Client: The target is an RNA-binding protein from Cyanophyceae: MISPQTVATPNYRELAVFLIQPLLDTPEKLVISSETTLGGRKVRLRVAFAPTDKGRVFGRGGRTINAIRTVLECAARAANQDVNLEVYE

The starting antibody Fv, numbered sequentially along its heavy (HC) and light (LC) chains, is: VH: QVQLVQSGAEVKKPGASVKVSCKASGYNITAIGLNWMRQAPGQGLEWMGWIFGLLGLLTYADKFQGRVTFTLDTSISTAYMELSRLRSDDTAVYYCARDGYLDSYNSLAIAIWGQGTLVTVSS VL: DVVMTQSPLSLPVTLGQPASISCRSSQSVLNGFGKNRLHWYLQKPGQSPQLLIYLASNRASGVPDRFSGSGSGTDFTLKISRVEAEDVGVYYCMQTLRLPDTFGQGTKLEIK

In silico complex, binder last:
């Protein structure tokens, strides 16, 4: 099936909420901000959450946060963008 | 262990279609992009396109637009590539290959390849 | 599309000698976060391609340290410090910065 999906720039903040929020014991403390530079090609996400949720978000050996980053990068690839996710303390 | 296992070789006549399967194990087939490539005998690698099931995104290389379809059956962890209106120059080995490593920040390097499926198109 | 150009296309090498393969891209493959989305593969005779180097300079798991990658932006090099018999095959560079993913033409390494 060919259905060219018009790829609007993904809402990376909302995608990050979708991926991270289910992991949290205290989802109301989740804050995600987005900074876009280089004419819209470079997207930096900054994420904060309750300190007691850090282990759930990162996972063993950082595996969970790295999987989240991989999903974000795959979405950005479709929109010809570069995305990075940083956790703030 | 992450693995991609493809369906067996096929012989087709010009004008027919072929559907190659790619069964994934060791990861969620929708969570990471899956690429399709082909390689004609004695030739280099050619990217055919990419599917990202989580967001329902598909990209077909322009050369194949209108003739190729990628689908996923998540219930059996299997991806499909269907190429229609086959010509003799579609004779190639077809590969599925997954983006990146599951556990690393190198997600856009294509690291896990299926074994390939030879499709021969001849009169 | 980003065009990847390899040289040489044919590389006969004496066992134990070094080998070097060049890959040039028509556009920079350096992303906005300092990552070169450029990868090297070896396809041994009769096999699927296997990843050697990712992000220009990182060896994939199980790849011998005689393989190294370098370069940035548009110019990249794969080096083999001492060629062994199992290194025979076709080497490809590939970029994954912008769709469509594109490969170089391949460099066939063979023992002379």
């Amino acid at each position: 099936m060919i259905s060219p999906q018009t790829v609007a720039t993904p809402n990376y903040r909302e995608l990050a909420v979708f991926l991270i929020q289910p992991l949290l014991d205290t989802p109301e403390k989740l804050v995600i901000s987005s900074e876009t530079t280089l004419g819209g090609r470079k997207v930096r996400l900054r994420v904060a959450f309750a300190p007691t949720d850090k282990g759930r978000v990162f996972g063993r050996g950082g595996r969970t946060i790295n999987a989240i980053r991989t999903v974000l990068e795959c979405a950005a690839r479709a929109a010809n963008q570069d995305v990075n996710l940083e956790v703030y303390e | 262990q992450v693995q991609l296992v493809q369906s067996g070789a096929e012989v087709k006549k010009p004008g027919a279609s072929v559907k190659v399967s790619c069964k994934a194990s060791g990861y969620n087939i929708t969570a990471i992009g899956l690429n399709w490539m082909r390689q004609a005998p004695g030739q280099g690698l050619e990217w055919m396109g990419w599917i990202f099931g989580l967001l329902g995104l598909l990209t077909y290389a322009d050369k194949f637009q209108g003739r190729v379809t990628f689908t996923l059956d998540t219930s059996i962890s299997t991806a499909y590539m269907e190429l229609s209106r086959l010509r003799s120059d579609d004779t190639a080995v077809y590969y599925c290959a997954r983006d990146g490593y599951l556990d690393s920040y190198n997600s856009l390097a294509i690291a896990i390849w299926g074994q390939g499926t030879l499709v021969t198109v001849s009169s | 599309d980003v065009v990847m150009t390899q040289s040489p296309l044919s590389l006969p090498v004496t066992l134990g000698q070094p080998a070097s393969i060049s890959c040039r891209s028509s556009q920079s493959v350096l992303n906005g976060f300092g990552k070169n989305r450029l990868h090297w593969y070896l396809q041994k005779p009769g096999q699927s391609p296997q990843l050697l180097i990712y992000l220009a300079s990182n060896r994939a798991s199980g790849v011998p340290d005689r393989f190294s990658g370098s370069g940035s932006g548009t110019d990249f090099t794969l080096k083999i410090s001492r060629v062994e018999a199992e290194d025979v095959g076709v080497y490809y560079c590939m970029q994954t910065l912008r769709l469509p993913d594109t490969f170089g033409q391949g460099t066939k390494l063979e023992i002379k």

Consultant: Every structure and outcome here is a computational prediction, unconfirmed by experiment.

Client: The first mutant is HC D103S/LC F33P. HC D103 forms a salt bridge with target R63, and LC F33 lies across target strands K42–R44 and D82–N84.

Consultant: The pair is predicted to impair binding severely, and no reliable binding mode emerges. Proline may distort the loop, but the salt bridge is removed too, so neither swap can be singled out.

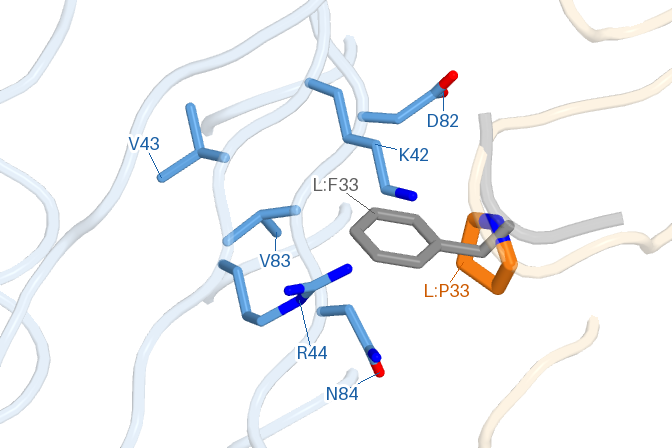
LC F33P beside target K42–R44 and D82–N84, with the old side chain gray, the new one orange and target residues blue. In every panel, a dashed line is a polar contact in that particular model; the text goes by what most predictions agree on, which may be fewer bonds.

Client: What about HC N106V/LC R98Q? HC N106 has no stable contact. LC R98 pairs with target D82 and touches N80, but sits near R41.

Consultant: This is expected to enhance affinity, and it becomes the parent sequence. The valine makes no lasting contact, the glutamine grazes target R41 and N80, and LC L97 now meets R41, adding a backbone hydrogen bond. Relief of charge repulsion may contribute.

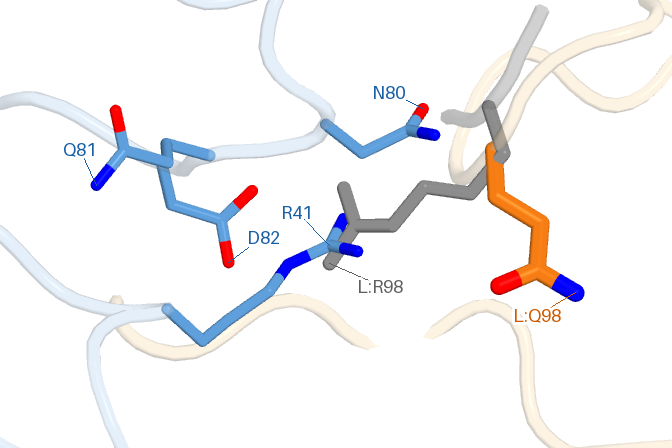
LC R98Q near target R41, N80 and D82.

Client: Next is LC G32W/L99N. The glycine backbone hydrogen-bonds to target K42 and D82; the leucine rests against target R77 and makes a backbone hydrogen bond to N80.

Consultant: Expect sharply reduced affinity. The complex is too uncertain to read contacts from. Tryptophan may crowd a closely fitting loop, or asparagine may sacrifice nonpolar packing.

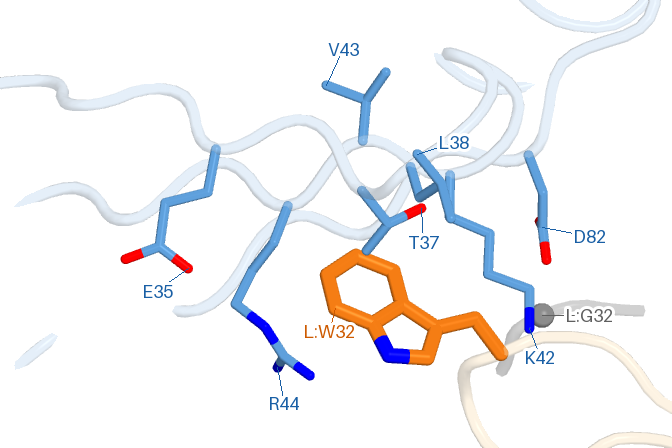
LC G32W near target L38, K42 and D82.

Client: And LC R37L/L99D? LC R37 only brushes target E73, while LC L99 contacts target R77 and N80.

Consultant: Predicted binding is badly impaired, with no dependable placement on the target. Aspartate might seem to suit target R77, but leucine probably uses that arginine's hydrocarbon stem. Losing LC R37 could also matter.

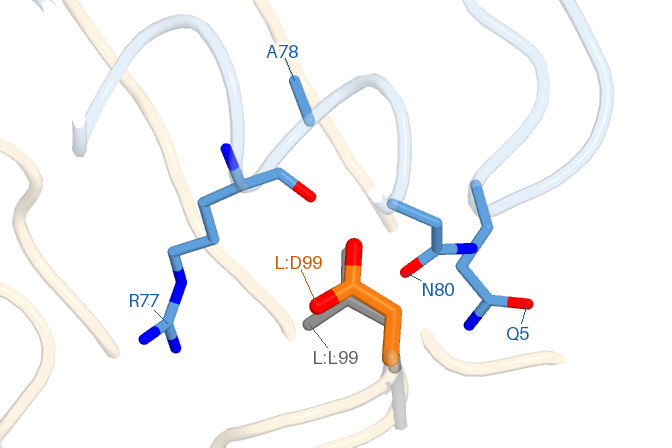
LC L99D, overlaid on the parent's pose, near target R77, A78 and N80.

Client: How does HC W50Q/L57Y fare? The tryptophan covers target C74, R77 and A78, and the leucine touches A78.

Consultant: Expected affinity is about the same, so the parent sequence stays. Glutamine only skims the helix, while tyrosine reaches target V7, P10 and A78. Other HC residues gain contacts with target I2, E73 and C74 but lose some with L15 and V71, so the changes may cancel.

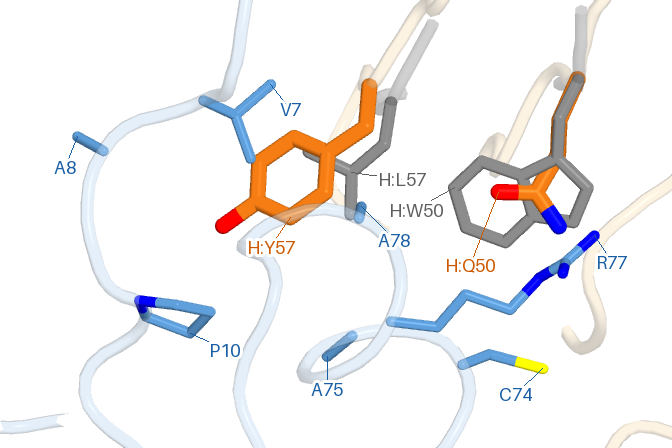
HC W50Q/L57Y among target V7, P10, C74, R77 and A78.

Client: Consider HC D103Q/LC F33K. HC D103 now lacks a consistent partner, and LC F33 still covers the target strands.

Consultant: A large reduction in affinity is expected, and the binding mode is unresolved. Since the aspartate is idle, suspicion falls on the lysine, which target K42 and R44 could repel.

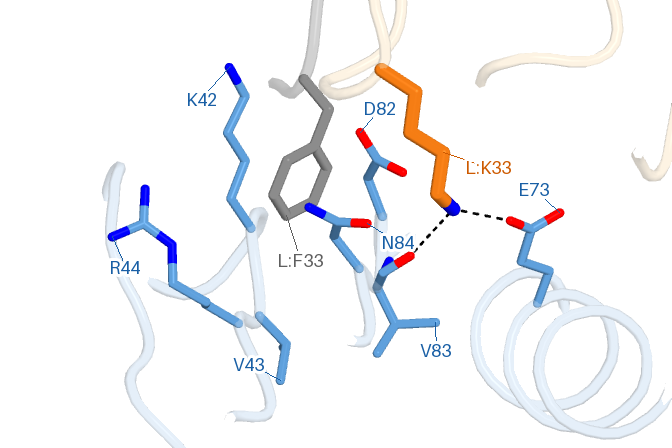
LC F33K beside target K42, R44, D82 and N84.

Client: What of HC Y105R/LC L97N? The tyrosine leans on target N66; the leucine touches target R41 and bonds to it through the backbone.

Consultant: The mutant is predicted to improve binding and becomes the parent sequence. HC R105 forms a salt bridge with target E73 and a hydrogen bond to N84. LC N97 keeps the backbone bond to target R41 and adds a side-chain one. Both seem to suit their polar surroundings, and either could drive the gain.

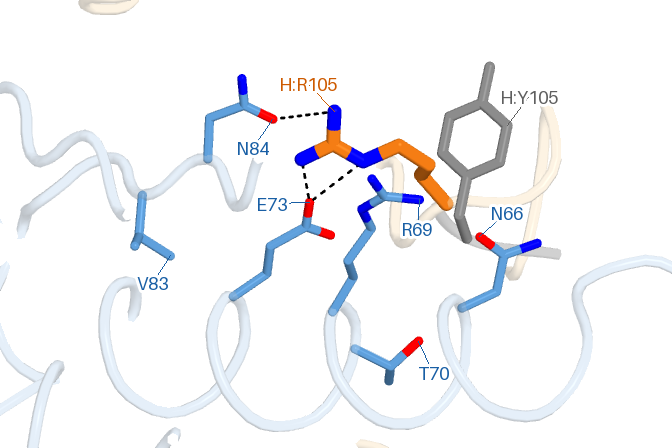
HC Y105R among target N66, R69, E73 and N84.

Client: Then HC A31Q/LC N97D? The alanine grazes target T70, and the asparagine holds target R41.

Consultant: This is expected to reduce affinity greatly. The glutamine finds no stable partner. The aspartate forms a salt bridge with target R41 but lies near D82, and the backbone bond is gone. Repulsion from that neighbouring acid may outweigh the new pairing.

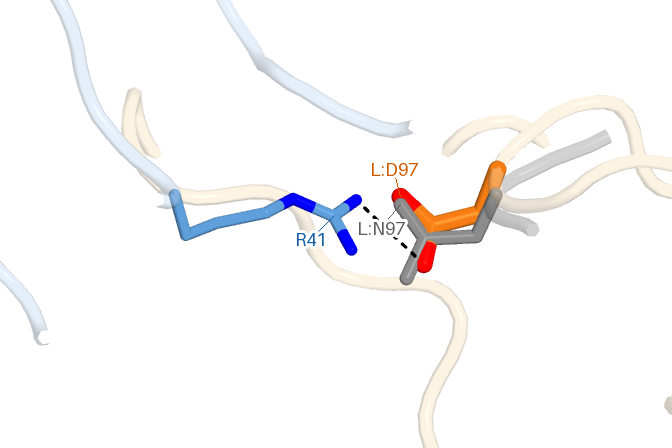
LC N97D beside target R41.

Client: How about HC I32R/LC L99D? The isoleucine sits against target T70, and the leucine contacts target R77, A78 and N80.

Consultant: The prediction is heavily impaired binding, without a trustworthy arrangement of the complex. Both swaps put charges at nonpolar contacts, where shedding water is probably costly.

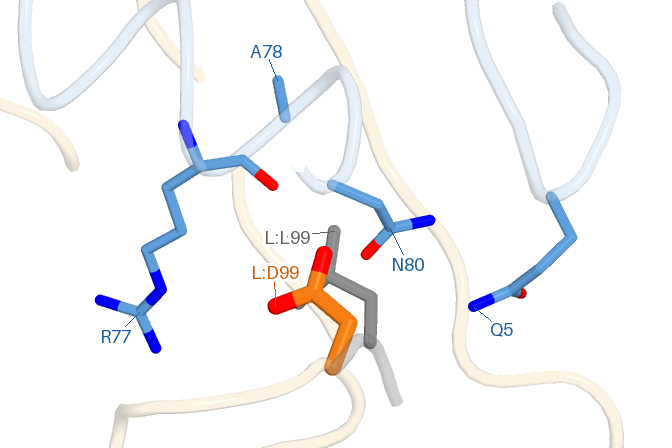
LC L99D near target Q5, R77, A78 and N80.

Client: And LC R37S/N97Q? The arginine lightly touches target D82, while the asparagine hydrogen-bonds to target R41.

Consultant: Together they are predicted to impair binding strongly. Serine has no steady partner, and glutamine keeps only the backbone bond to target R41. Its longer side chain may misplace the amide, and losing a positive charge near target D82 may add to the cost.

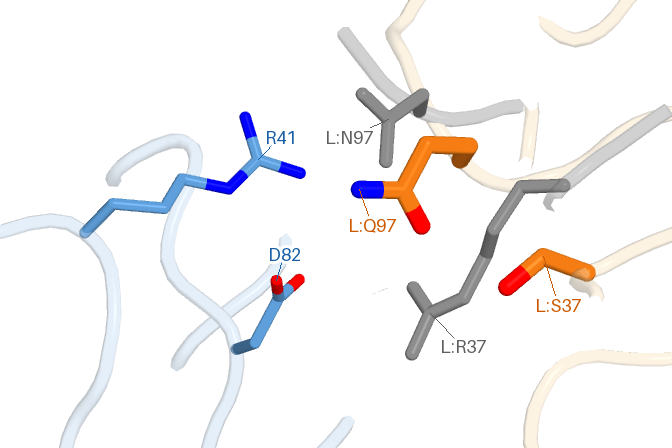
LC R37S/N97Q near target R41 and D82.

Client: What happens with LC R37K/Q98R? The arginine skims target D82, and the glutamine skims target R41 and N80.

Consultant: Predicted binding hardly changes, and the parent sequence is kept. Lysine makes no lasting contact, and LC R98 again sits near target R41. That tolerance cautions against crediting the earlier gain to LC R98Q alone.

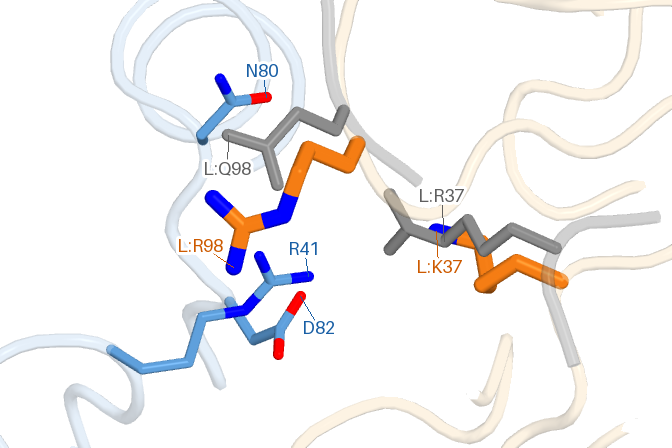
LC R37K/Q98R near target R41, N80 and D82.

Client: Take HC L57I/L108F. These leucines touch target A75 and R77, respectively.

Consultant: Enhanced affinity is expected, making this the parent sequence. Isoleucine meets target A75 and A78, and phenylalanine spreads over target E73, C74 and R77. Fuller coverage of the helix plausibly outweighs a lost hydrogen bond between HC N35 and target R77.

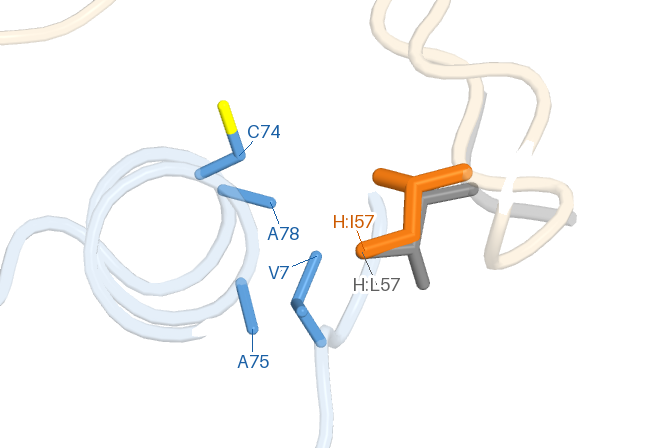
HC L57I near target V7, C74, A75 and A78.

Client: What about HC F52Y/LC L99F? HC F52 rests on target V71 and C74; LC L99 contacts target R77, A78 and N80.

Consultant: Affinity is expected to stay level, so neither is kept. Tyrosine retains only target C74, and phenylalanine only target R77. A salt bridge gained between HC D99 and target R77 may compensate.

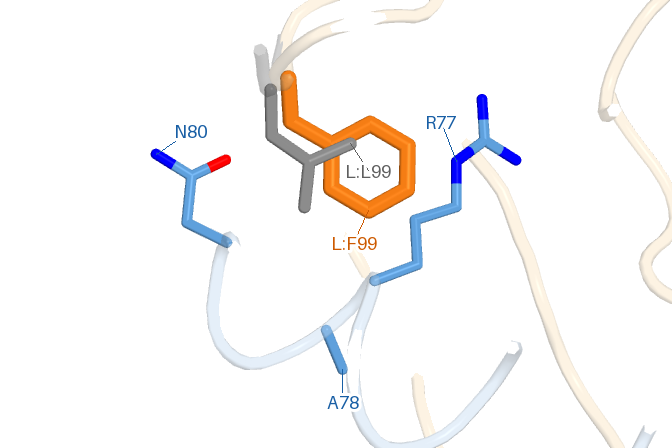
LC L99F near target R77, A78 and N80.

Client: And HC R105Y/LC L99I? The arginine bonds to target E73 and N84 and lies against N66 and the like-charged R69. The leucine's contacts are as before.

Consultant: This mutant is predicted to impair binding. Tyrosine scarcely reaches target E73, while isoleucine keeps target R77 and N80 but loses A78. The arginine's missing polar bonds are the likelier cause, though the swaps are not separated.

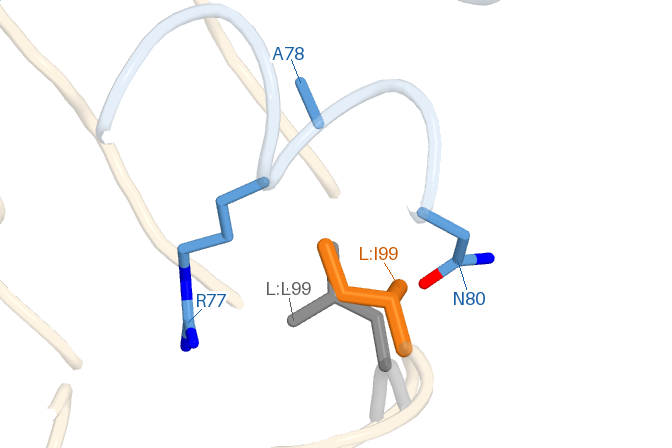
LC L99I near target R77, A78 and N80.

Client: How does HC V106N/F108L do? The valine now touches target T70 and E73, and the phenylalanine covers target E73, C74 and R77.

Consultant: These reversions are expected to reduce affinity. Asparagine hydrogen-bonds to target E73 and V83 but leaves T70, and leucine reaches only target R77. The added bonds apparently cannot replace the packing along the helix.

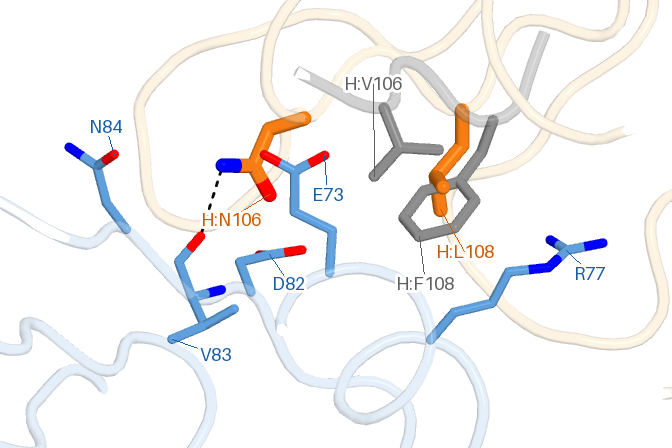
HC V106N/F108L, with the parent overlaid on the new pose, near target E73, R77 and V83.

Client: What about HC L54I/LC F33N? The leucine touches target V71, and the phenylalanine covers target K42 and D82–N84.

Consultant: Binding is predicted to be essentially unchanged, and the parent sequence stands. Isoleucine keeps target V71, while asparagine only brushes the strands. The ring thus seems dispensable here, so any harm from proline or lysine may reflect loop shape or charge.

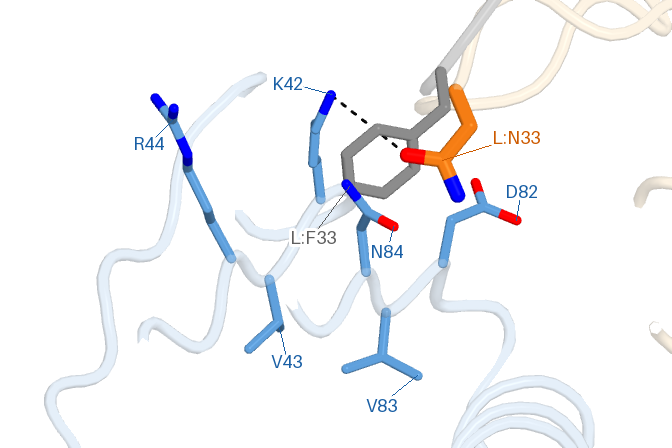
LC F33N beside target K42–R44 and D82–N84.

Client: Which design comes out best overall?

Consultant: The one carrying HC L57I/Y105R/N106V/L108F and LC L97N/R98Q. It has a confidently modelled interface and is expected to enhance affinity greatly over the start: VH: QVQLVQSGAEVKKPGASVKVSCKASGYNITAIGLNWMRQAPGQGLEWMGWIFGLLGILTYADKFQGRVTFTLDTSISTAYMELSRLRSDDTAVYYCARDGYLDSRVSFAIAIWGQGTLVTVSS VL: DVVMTQSPLSLPVTLGQPASISCRSSQSVLNGFGKNRLHWYLQKPGQSPQLLIYLASNRASGVPDRFSGSGSGTDFTLKISRVEAEDVGVYYCMQTNQLPDTFGQGTKLEIK

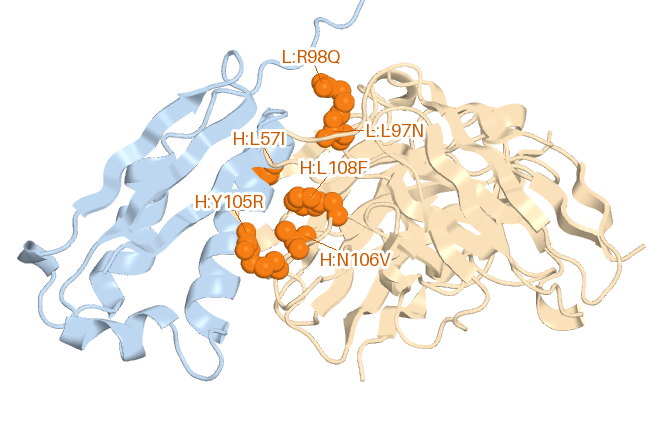
The final complex, with the target pale blue, the binder pale orange and side chains differing from the start as orange spheres.

Client: So what does this target want from a binder?

Consultant: The predictions favor nonpolar cover for the target helix from T70 to A78: aromatics at HC 52 and 108, aliphatic residues at HC 54, 55, 57 and 106, and a hydrophobic residue at LC 99. HC W50 joins in, though its loss is tolerated alongside HC L57Y.

Around that patch they favor well-matched polar partners: HC R105 for target E73 and N84, LC N97 for target R41, LC D101 for target R77, and arginine or lysine at LC 37, near target D82.

They argue against aspartate or asparagine at LC 99, an acid or longer amide at LC 97, bulk at LC 32, proline or lysine at LC 33, and arginine at HC 32. Because every mutant pairs its swaps, each single-position preference remains an inference.